Side-chain swaps in an antibody Fv against a winged helix domain

The target, a winged helix DNA-binding domain-containing protein from Pseudomonadota: MNLHFDEMISAPCRLGILATLVPGIPVSFTEMKTATSLSDGNLHVQTRKLADVGYIRIDKVKRGRRSVTEFQITELGLDRLKLYVMKLKQVLDGATGETRPAGGSRPRDDSAVWA

The starting Fv: VH: QVQLVQSGAEVKKPGSSVKVSCKASGGSIEFNPIGWVRQAPGQGLEWVGSVFPLFGVINYARKFQGRVTITADKSSNIAYMELTSLRFEDTAVYYCARQERVTDSGGPKGVSYYMAVWGQGTTVTVSS VL: QSALTQPPSASGSPGQSVTISCTGTYNDGRYFDYISWYQQHAGKVPKLMIFEVSKRPSGVPDRFSGSKSGNTASLTVSGLQAEDEADYYCSSHLGNPDPEVFGGGTKLTVL

Modelled complex:
Amino acid sequence: MNLHFDEMISAPCRLGILATLVPGIPVSFTEMKTATSLSDGNLHVQTRKLADVGYIRIDKVKRGRRSVTEFQITELGLDRLKLYVMKLKQVLDGATGETRPAGGSRPRDDSAVWA
Amino acid sequence: QVQLVQSGAEVKKPGSSVKVSCKASGGSIEFNPIGWVRQAPGQGLEWVGSVFPLFGVINYARKFQGRVTITADKSSNIAYMELTSLRFEDTAVYYCARQERVTDSGGPKGVSYYMAVWGQGTTVTVSS
Amino acid sequence: QSALTQPPSASGSPGQSVTISCTGTYNDGRYFDYISWYQQHAGKVPKLMIFEVSKRPSGVPDRFSGSKSGNTASLTVSGLQAEDEADYYCSSHLGNPDPEVFGGGTKLTVL
């Protein structure tokens, strides 16, 4: 099992941003600040990093008379986050040992971890 | 194909609770949001809440906040919705629905979900 | 009371076109980028007909189309057939206050 975790997702602030976007609902800059408790500058930096690797989109959209910055998770971002969570669960299940039946084996199958 | 089968009809007294189950077959519930929608007799559809089991992300409609609990048991492939402090106006058919991603052939790459697969509904009747 | 308002009924004759409106009570426009439309025949479960304003899932006939303008989304059913008689609900998953919301529904009658 590969224990290397996606470093873009492993940062607490970026993980929090991605988790907020999991429902597939676009989230405004103001809403994201509230959800993550990040400062304006830090949120800008972190969302730019995620966008640069293609995990989120950043769009300026017109909402009524205002231009609003909105974030969405991309298919790539969601798939990478699924893989991250599945890999973490697999590691934790293996570490506890006691939660697995004696003699039972987990399928060793790359399709099971790619999500 | 994924299919959703819900628990049977329930008759409940005011002030009691109901827990509706939604069992999936033909696919896991882990990797998609499961939404809950109700429909009172002769009325329209009303969103209750949802769970995304893989991530443990749960959302409730404000109207139900404090009275509804939505959970998922990934090992049994069953989602649950529990509504407490039942009132007469909670009489409705309660649906679960599996929300699916749309792979957009001509639009932006952003993820969007919609209720693609519906359970058959569970009639909950609240009466004295 | 829903944040999305639909007329309670609509009607048309076979072969004609009917448009069902869905109007938001919030003027920020958020509801109208993510409108979906559901069809529900009497006694049946809802079926998705349109998502993201104008897109059709596989298997939905192209006589069902969606659009938006200003604070209103529209479902147009052209070439009406008897089987189109059903209730139609608009929905958005851009919630404020709720992540998801349905309109009140429109009963479409084919005359």
């Amino acid at each position: 099992m590969n224990l290397h975790f996606d470093e873009m997702i492993s940062a607490p602030c970026r993980l929090g941003i991605l988790a907020t976007l999991v429902p597939g609902i676009p989230v405004s800059f103001t809403e994201m600040k509230t959800a993550t408790s990040l400062s304006d500058g830090n949120l800008h930096v972190q969302t730019r990093k995620l966008a640069d690797v293609g995990y989120i989109r950043i769009d300026k959209v017109k909402r009524g008379r205002r231009s609003v910055t909105e974030f969405q998770i991309t298919e790539l971002g969601l798939d990478r986050l699924k893989l991250y969570v599945m890999k973490l669960k697999q590691v934790l299940d293996g570490a506890t040992g006691e939660t697995r039946p004696a003699g039972g084996s987990r399928p060793r199958d790359d399709s099971a971890v790619w999500a | 194909q994924v299919q959703l089968v819900q628990s049977g009809a329930e008759v409940k007294k005011p002030g009691s609770s109901v827990k509706v189950s939604c069992k999936a077959s033909g696919g896991s519930i882990e990797f998609n949001p499961i939404g809950w929608v109700r429909q009172a007799p002769g009325q329209g559809l009303e969103w209750v809440g949802s769970v995304f089991p893989l991530f443990g992300v749960i959302n409730y409609a404000r109207k139900f906040q404090g009275r509804v609990t939505i959970t998922a048991d990934k090992s049994s492939n069953i989602a649950y919705m529990e509504l407490t402090s039942l009132r007469f106006e909670d009489t409705a058919v309660y649906y679960c629905a599996r929300q699916e991603r749309v792979t957009d052939s001509g639009g932006p790459k952003g993820v969007s979900y919609y209720m693609a697969v519906w359970g058959q509904g569970t009639t909950v009747t609240v009466s004295s | 009371q829903s944040a999305l308002t639909q007329p309670p009924s609509a009607s048309g004759s076979p072969g004609q076109s009917v448009t069902i409106s869905c109007t938001g009570t919030y003027n920020d426009g958020r509801y109208f980028d993510y409108i979906s439309w559901y069809q529900q025949h009497a006694g049946k479960v809802p079926k998705l007909m349109i998502f993201e304003v104008s897109k059709r899932p596989s298997g939905v006939p192209d006589r069902f189309s969606g659009s938006k303008s200003g604070n209103t989304a529209s479902l147009t059913v052209s070439g009406l057939q008897a089987e189109d008689e059903a209730d139609y609900y608009c929905s958005s998953h851009l919630g404020n206050p709720d992540p998801e919301v349905f309109g009140g529904g429109t009963k479409l009658t084919v005359l």

H: and L: mark the antibody's heavy and light chains, each numbered sequentially, and unprefixed residues belong to the target. All structures and effects on binding here were computed, and none has been checked by experiment.

The site centered on a helical stretch from E75 to K89, with V22 and the P23–P26 loop beside it. CDR-H1 and CDR-H2 lay over the end near K82 and V85, CDR-H3 ran along I73 toward E75, and the light chain reached the loop and the strands carrying R63 and E70.

The first variant was H:V102H/H:P108D/H:K109Y/L:R30H. The three heavy-chain residues had only grazed the target, whereas L:R30 had salt bridges to E31 and E70 and a hydrogen bond to the P26 backbone. The score was about level with the start, which remained the current lead. In a shifted pose, L:H30 rested on V61 and H:Y109 bonded backbone to backbone with E75. Losing the salt bridges may have been offset by removing a positive charge near R63.

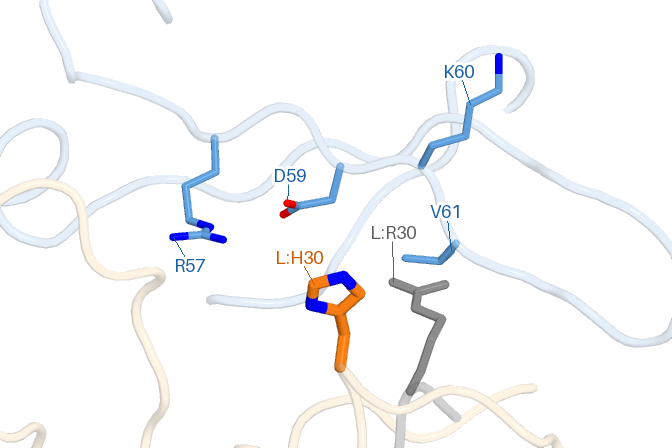
L:R30H near R57, D59 and V61, with the old binder overlaid on the new pose; in all close-ups the old side chain is gray, the new one orange and target residues blue. Dashes in these pictures mark polar contacts in a single prediction; the text counts only contacts that most of the models share.

H:P108Y/L:G29P replaced residues that brushed R57 and R63, respectively. The calculation had no real preference. H:Y108 lay against G54 and L76, and H:G107 gained backbone hydrogen bonds to E75 and L76, but L:D28 came away from R63, perhaps canceling the gain.

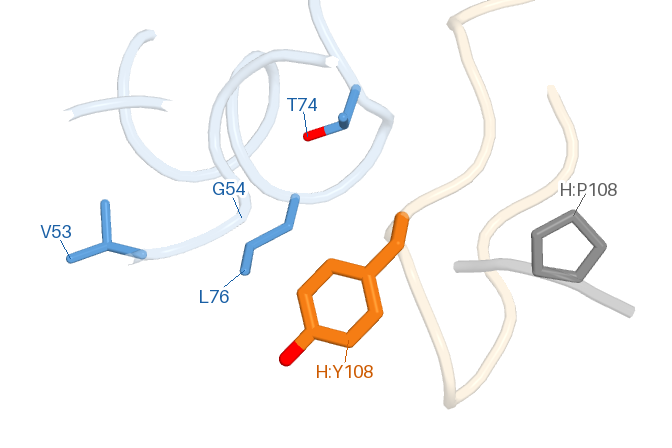
H:P108Y with G54, T74 and L76.

L:L94Y changed a CDR-L3 leucine in faint contact with I25. This also scored about even. The tyrosine covered G24, I25 and P26 and hydrogen-bonded to Q72, so extra contacts did not automatically improve predicted binding.

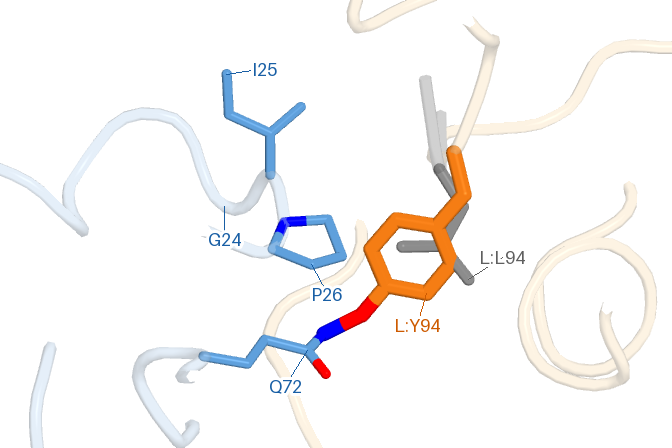
L:L94Y with G24, I25, P26 and Q72.

Next came H:L54Y/H:V111T/H:Y113F/L:L94F. H:L54 had sat on K82 and V85, H:V111 against I73, T74, E75 and L78, H:Y113 on P23 and G24, and L:L94 near I25. The variant was far inferior by the score. The pose moved, H:T111 kept only I73 of those neighbors, H:F113 turned to L78, and CDR-H1 lost its hold on K82, M86 and K89. A polar threonine may suit the surface by L78 poorly, though any of the swaps could have contributed.

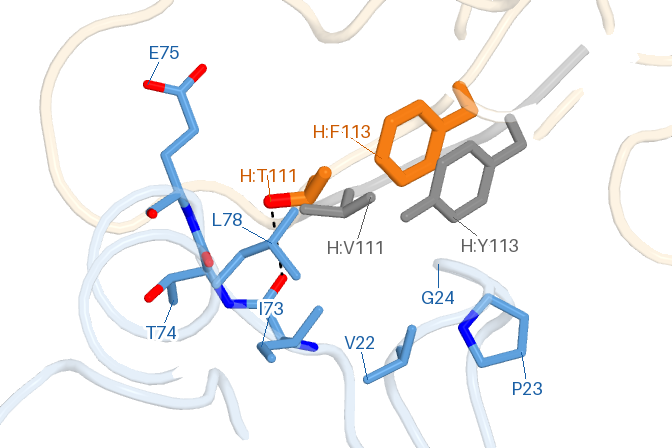
H:V111T/H:Y113F with P23, G24, I73 and L78.

H:F31Y/H:V111I/H:Y113N/L:P99I revisited H:V111 and H:Y113, along with a phenylalanine on M86 and a proline on I25. The calculation strongly disfavored it. H:Y31 and L:I99 kept those partners, but in the altered pose H:I111 lost the backbone pairing with I73, and H:N113 offered a hydrogen bond to P23 in place of a ring. Since isoleucine is also hydrophobic, exact fit may matter at H:111.

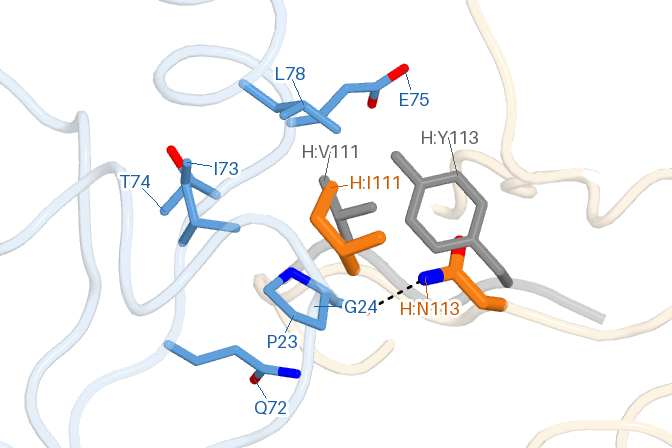
H:V111I/H:Y113N with P23, G24, I73 and L78.

H:F52I/L:R30T removed a ring that rested on V22 and the arginine that paired with E31 and E70. It scored as much inferior, and the complex could not be modeled reliably. An earlier variant had tolerated losing L:R30, which casts suspicion on H:F52I, although threonine need not behave like histidine.

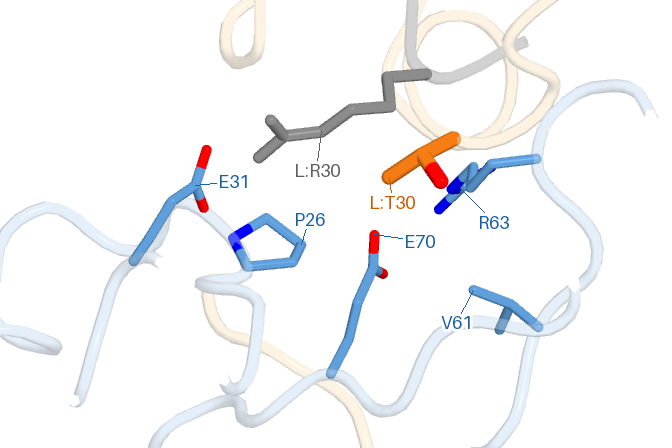
L:R30T overlaid on the earlier pose, with P26, E31, R63 and E70.

In H:F55L/L:Y34A, the phenylalanine had nestled among V22, L78, L81, K82 and V85, and the tyrosine had leaned on P26. The pair was disfavored by the calculation. H:L55 only skimmed V22 and L81, and L:A34 made no lasting contact. Leucine was probably too small for this largely hydrophobic patch, though the missing tyrosine may share the cost.

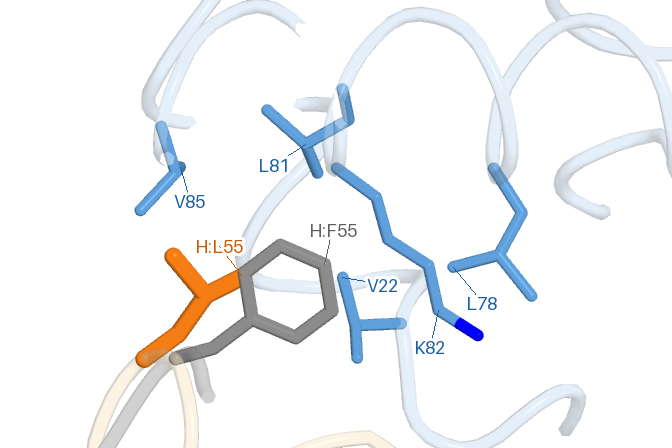
H:F55L with V22, L78, L81, K82 and V85.

H:G110A added a methyl group to a CDR-H3 glycine lying loosely by R57, Q72, I73 and T74. It was superior by the score and became the current lead. The alanine settled against Q72, H:G107 made a backbone hydrogen bond to L76, and L:R30 bonded to Q72. The methyl likely filled a small gap and steadied the loop next to H:V111.

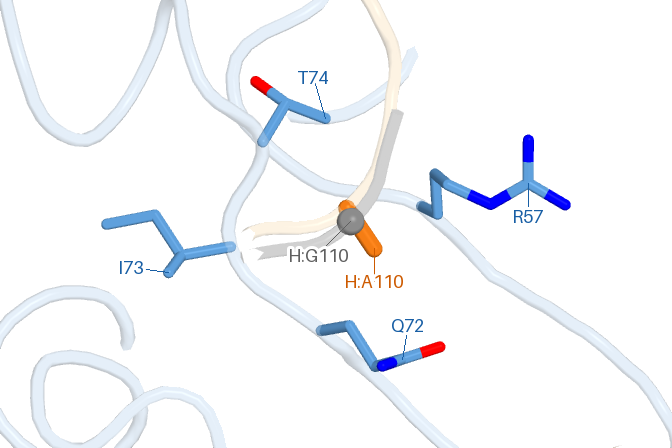
H:G110A with R57, Q72, I73 and T74.

On that background, H:F55S/H:P108N/H:V111A/L:Y31Q changed the ring in the hydrophobic patch, the peripheral proline, the valine by L78 and a tyrosine hydrogen-bonded to R63. The calculation heavily disfavored it. As the pose slid, H:S55 ended up by A19 and V22, H:A111 held only I73, and L:Q31 let go of R63. Shrinking both H:F55 and H:V111 plausibly left too little to cover L78.

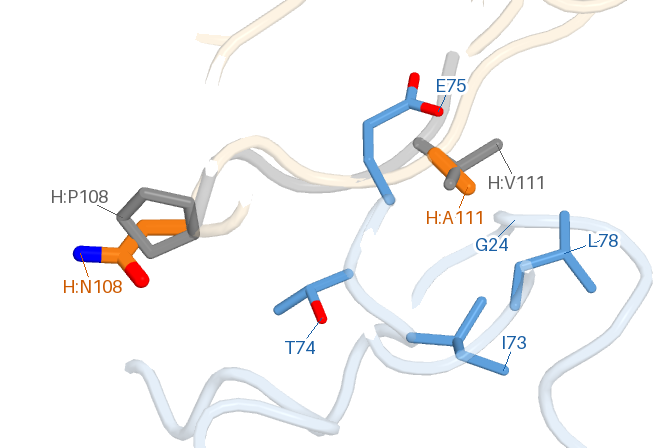
H:V111A/H:P108N with I73, T74, E75 and L78.

H:L54Y/H:R101K/H:Y113V/L:Y31F altered the residues over V85, P23 and R63, plus an arginine that lay on L78 and formed salt bridges with E75 and D79. By the score it was far inferior. No trustworthy pose emerged to explain why, though it shared H:L54Y and the loss of H:Y113 with an earlier poor variant.

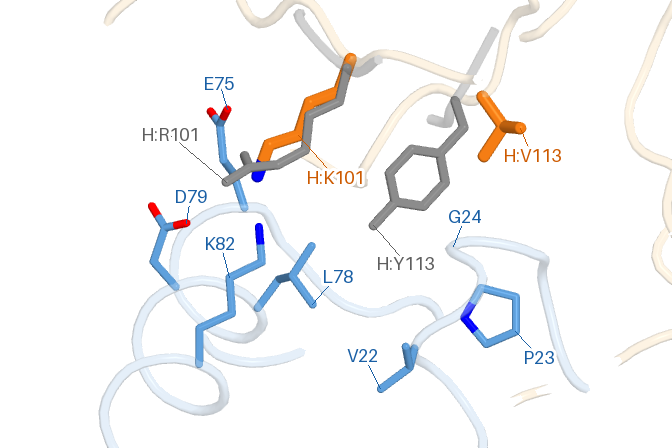
H:R101K/H:Y113V with P23, G24, E75, L78 and D79.

H:G107R replaced the glycine whose backbone bonded to L76. This single swap was strongly disfavored. The arginine found no stable partner. Glycine can adopt backbone angles that are costly for other residues, so the loop may need that freedom here, or may lack room for a long side chain.

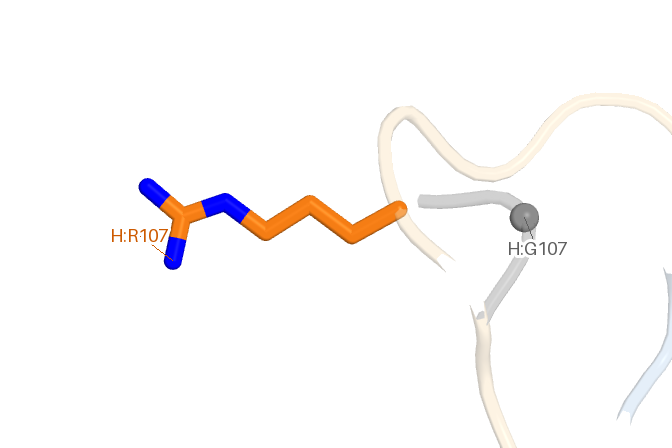
H:G107R, with no target residue close enough to be drawn.

H:F55T/L:Y31P again changed the ring among V22, L78 and V85 and the tyrosine on R63. The result was greatly inferior by the score. In a displaced pose, H:T55 reached only A19, L:P31 had no consistent contact, and H:F52 and H:L54 came off K82. This fit the idea that the large ring seats CDR-H2, although L:Y31 was lost too.

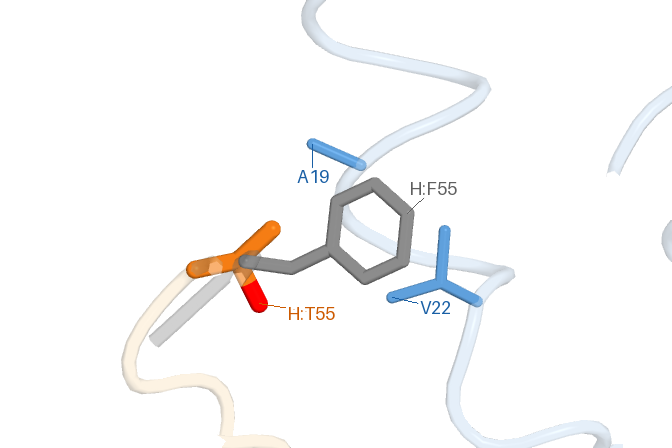
H:F55T with A19 and V22.

H:R101H/H:V102S swapped the arginine that bridged to E75 and D79, close to the like-charged K82, and a valine that grazed E75. The calculation favored it, and it took over as the current lead. H:H101 stayed on L78 and hydrogen-bonded to K82, H:Y113 also reached L78, and H:S102 remained peripheral. A mostly neutral histidine may suit these mixed charges better, though the swaps were not separated. The H:G107 bond to L76 disappeared, so losing that bond probably did not by itself explain H:G107R.

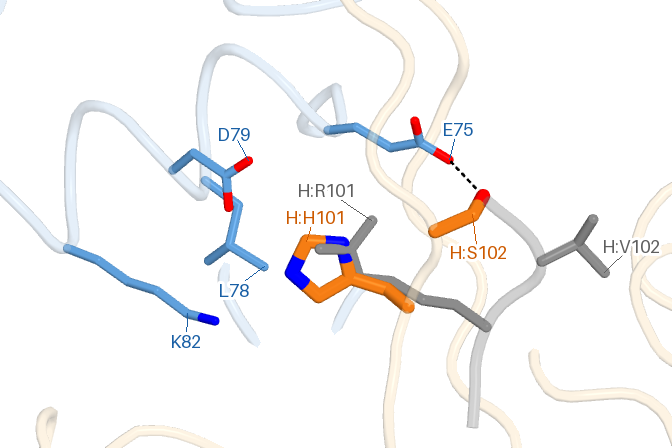
H:R101H/H:V102S with E75, L78, D79 and K82.

H:E30K/H:F52W/H:T103R/H:A110P changed a glutamate paired with K89, the ring on V22 and K82, a threonine near E75 and D79, and the alanine on Q72. It was far inferior by the score and gave no dependable pose. Repulsion from K89, crowding by tryptophan and a backbone constrained by proline were all possible causes.

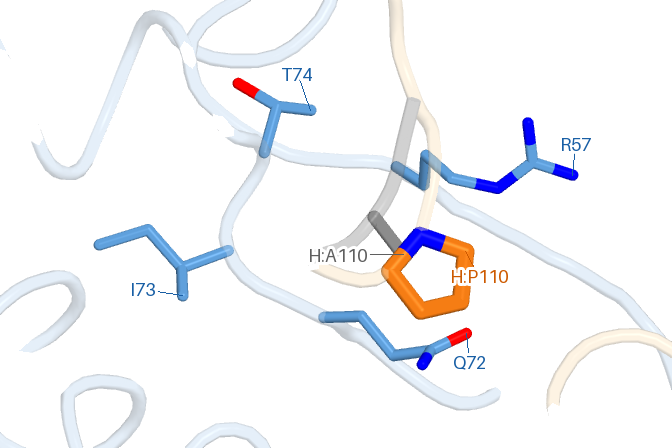
H:A110P overlaid on the earlier pose, with Q72, I73 and T74.

In H:F31G/H:P108Y/L:Y34R/L:P99I, the old residues had touched K82 and M86 (H:F31), skirted G54, R57 and T74 (H:P108), brushed Q72 (L:Y34) and rested on I25 (L:P99). The variant was superior by the score and became the current lead. H:G31 gave up M86 but kept the backbone bond to K82, L:R34 bonded to the G24 backbone, and L:I99 stayed on I25. H:Y108 covered G54 and L76, with H:G107 bonding to E75 and L76. Those CDR-H3 contacts had appeared before without a net gain, so the benefit may have come from elsewhere or from the combination.

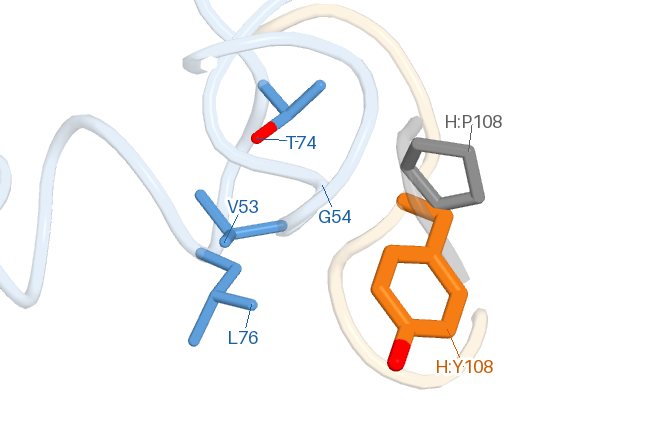
H:P108Y with V53, G54, T74 and L76.

H:K109Y/L:I99V changed a lysine whose backbone bonded to E75 and the isoleucine on I25. The score hardly moved. Both contacts survived, although L:H93 lost a hydrogen bond to P23. A backbone interaction at H:109 would explain why the side chain seemed to matter little.

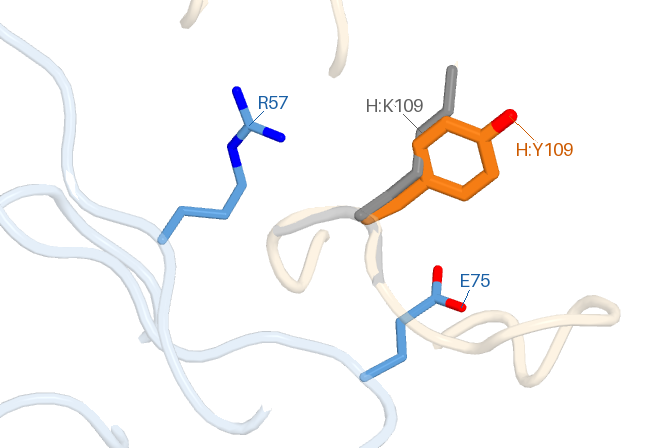
H:K109Y with R57 and E75.

H:Y108G/H:A110S replaced the ring on G54 and L76 and the methyl on Q72. The calculation rated it about equal, and the current lead stood. H:G108 made only glancing contacts, while H:S110 stayed against Q72 and added a hydrogen bond to it. Either the tyrosine contributed little or the serine made up for it.

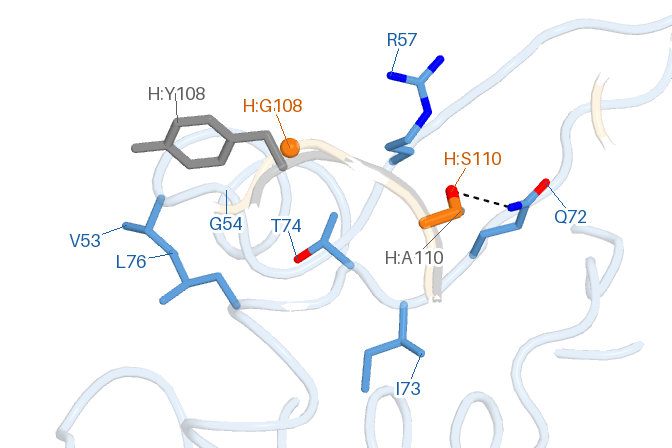
H:A110S/H:Y108G with G54, Q72, T74 and L76.

The best design overall carried H:F31G/H:R101H/H:V102S/H:P108Y/H:G110A/L:Y34R/L:P99I. It was far superior to the start by the score, with a confidently predicted interface in which H:H101 now hydrogen-bonded to D79.

Its sequence: VH: QVQLVQSGAEVKKPGSSVKVSCKASGGSIEGNPIGWVRQAPGQGLEWVGSVFPLFGVINYARKFQGRVTITADKSSNIAYMELTSLRFEDTAVYYCARQEHSTDSGGYKAVSYYMAVWGQGTTVTVSS VL: QSALTQPPSASGSPGQSVTISCTGTYNDGRYFDRISWYQQHAGKVPKLMIFEVSKRPSGVPDRFSGSKSGNTASLTVSGLQAEDEADYYCSSHLGNPDIEVFGGGTKLTVL

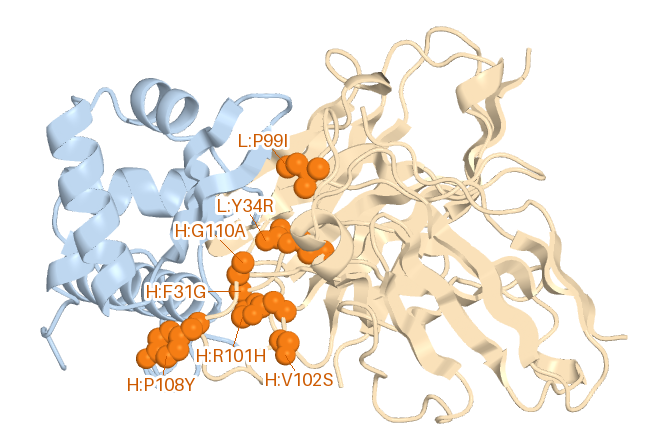
The whole final complex, with the target pale blue, the binder pale orange and side chains that differ from the start as orange spheres.

Against this target, the predictions favor hydrophobic cover of V22, L78, L81, V85 and the aliphatic part of K82. That means phenylalanine at H:55, supported by H:F52 and H:L54, with valine at H:111 and tyrosine at H:113 near L78 and P23. Every variant that changed one of these was disfavored, though always alongside other swaps.

They also favor a CDR-H3 that bonds through its backbone to I73, E75 and L76, with glycine at H:107 and a small side chain, alanine or perhaps serine, at H:110 against Q72. Histidine at H:101 appears to suit D79 and K82, and the best design kept H:E30 opposite K89. On the light chain, it offered hydrogen bonds to the P23 and G24 backbone and an aliphatic side chain to I25. H:108, H:109 and L:94 look permissive. The swaps to avoid, by these predictions, are a smaller residue at H:55, arginine at H:107 and, less certainly, reshaping H:52, H:54, H:111 or H:113, even with a similar side chain.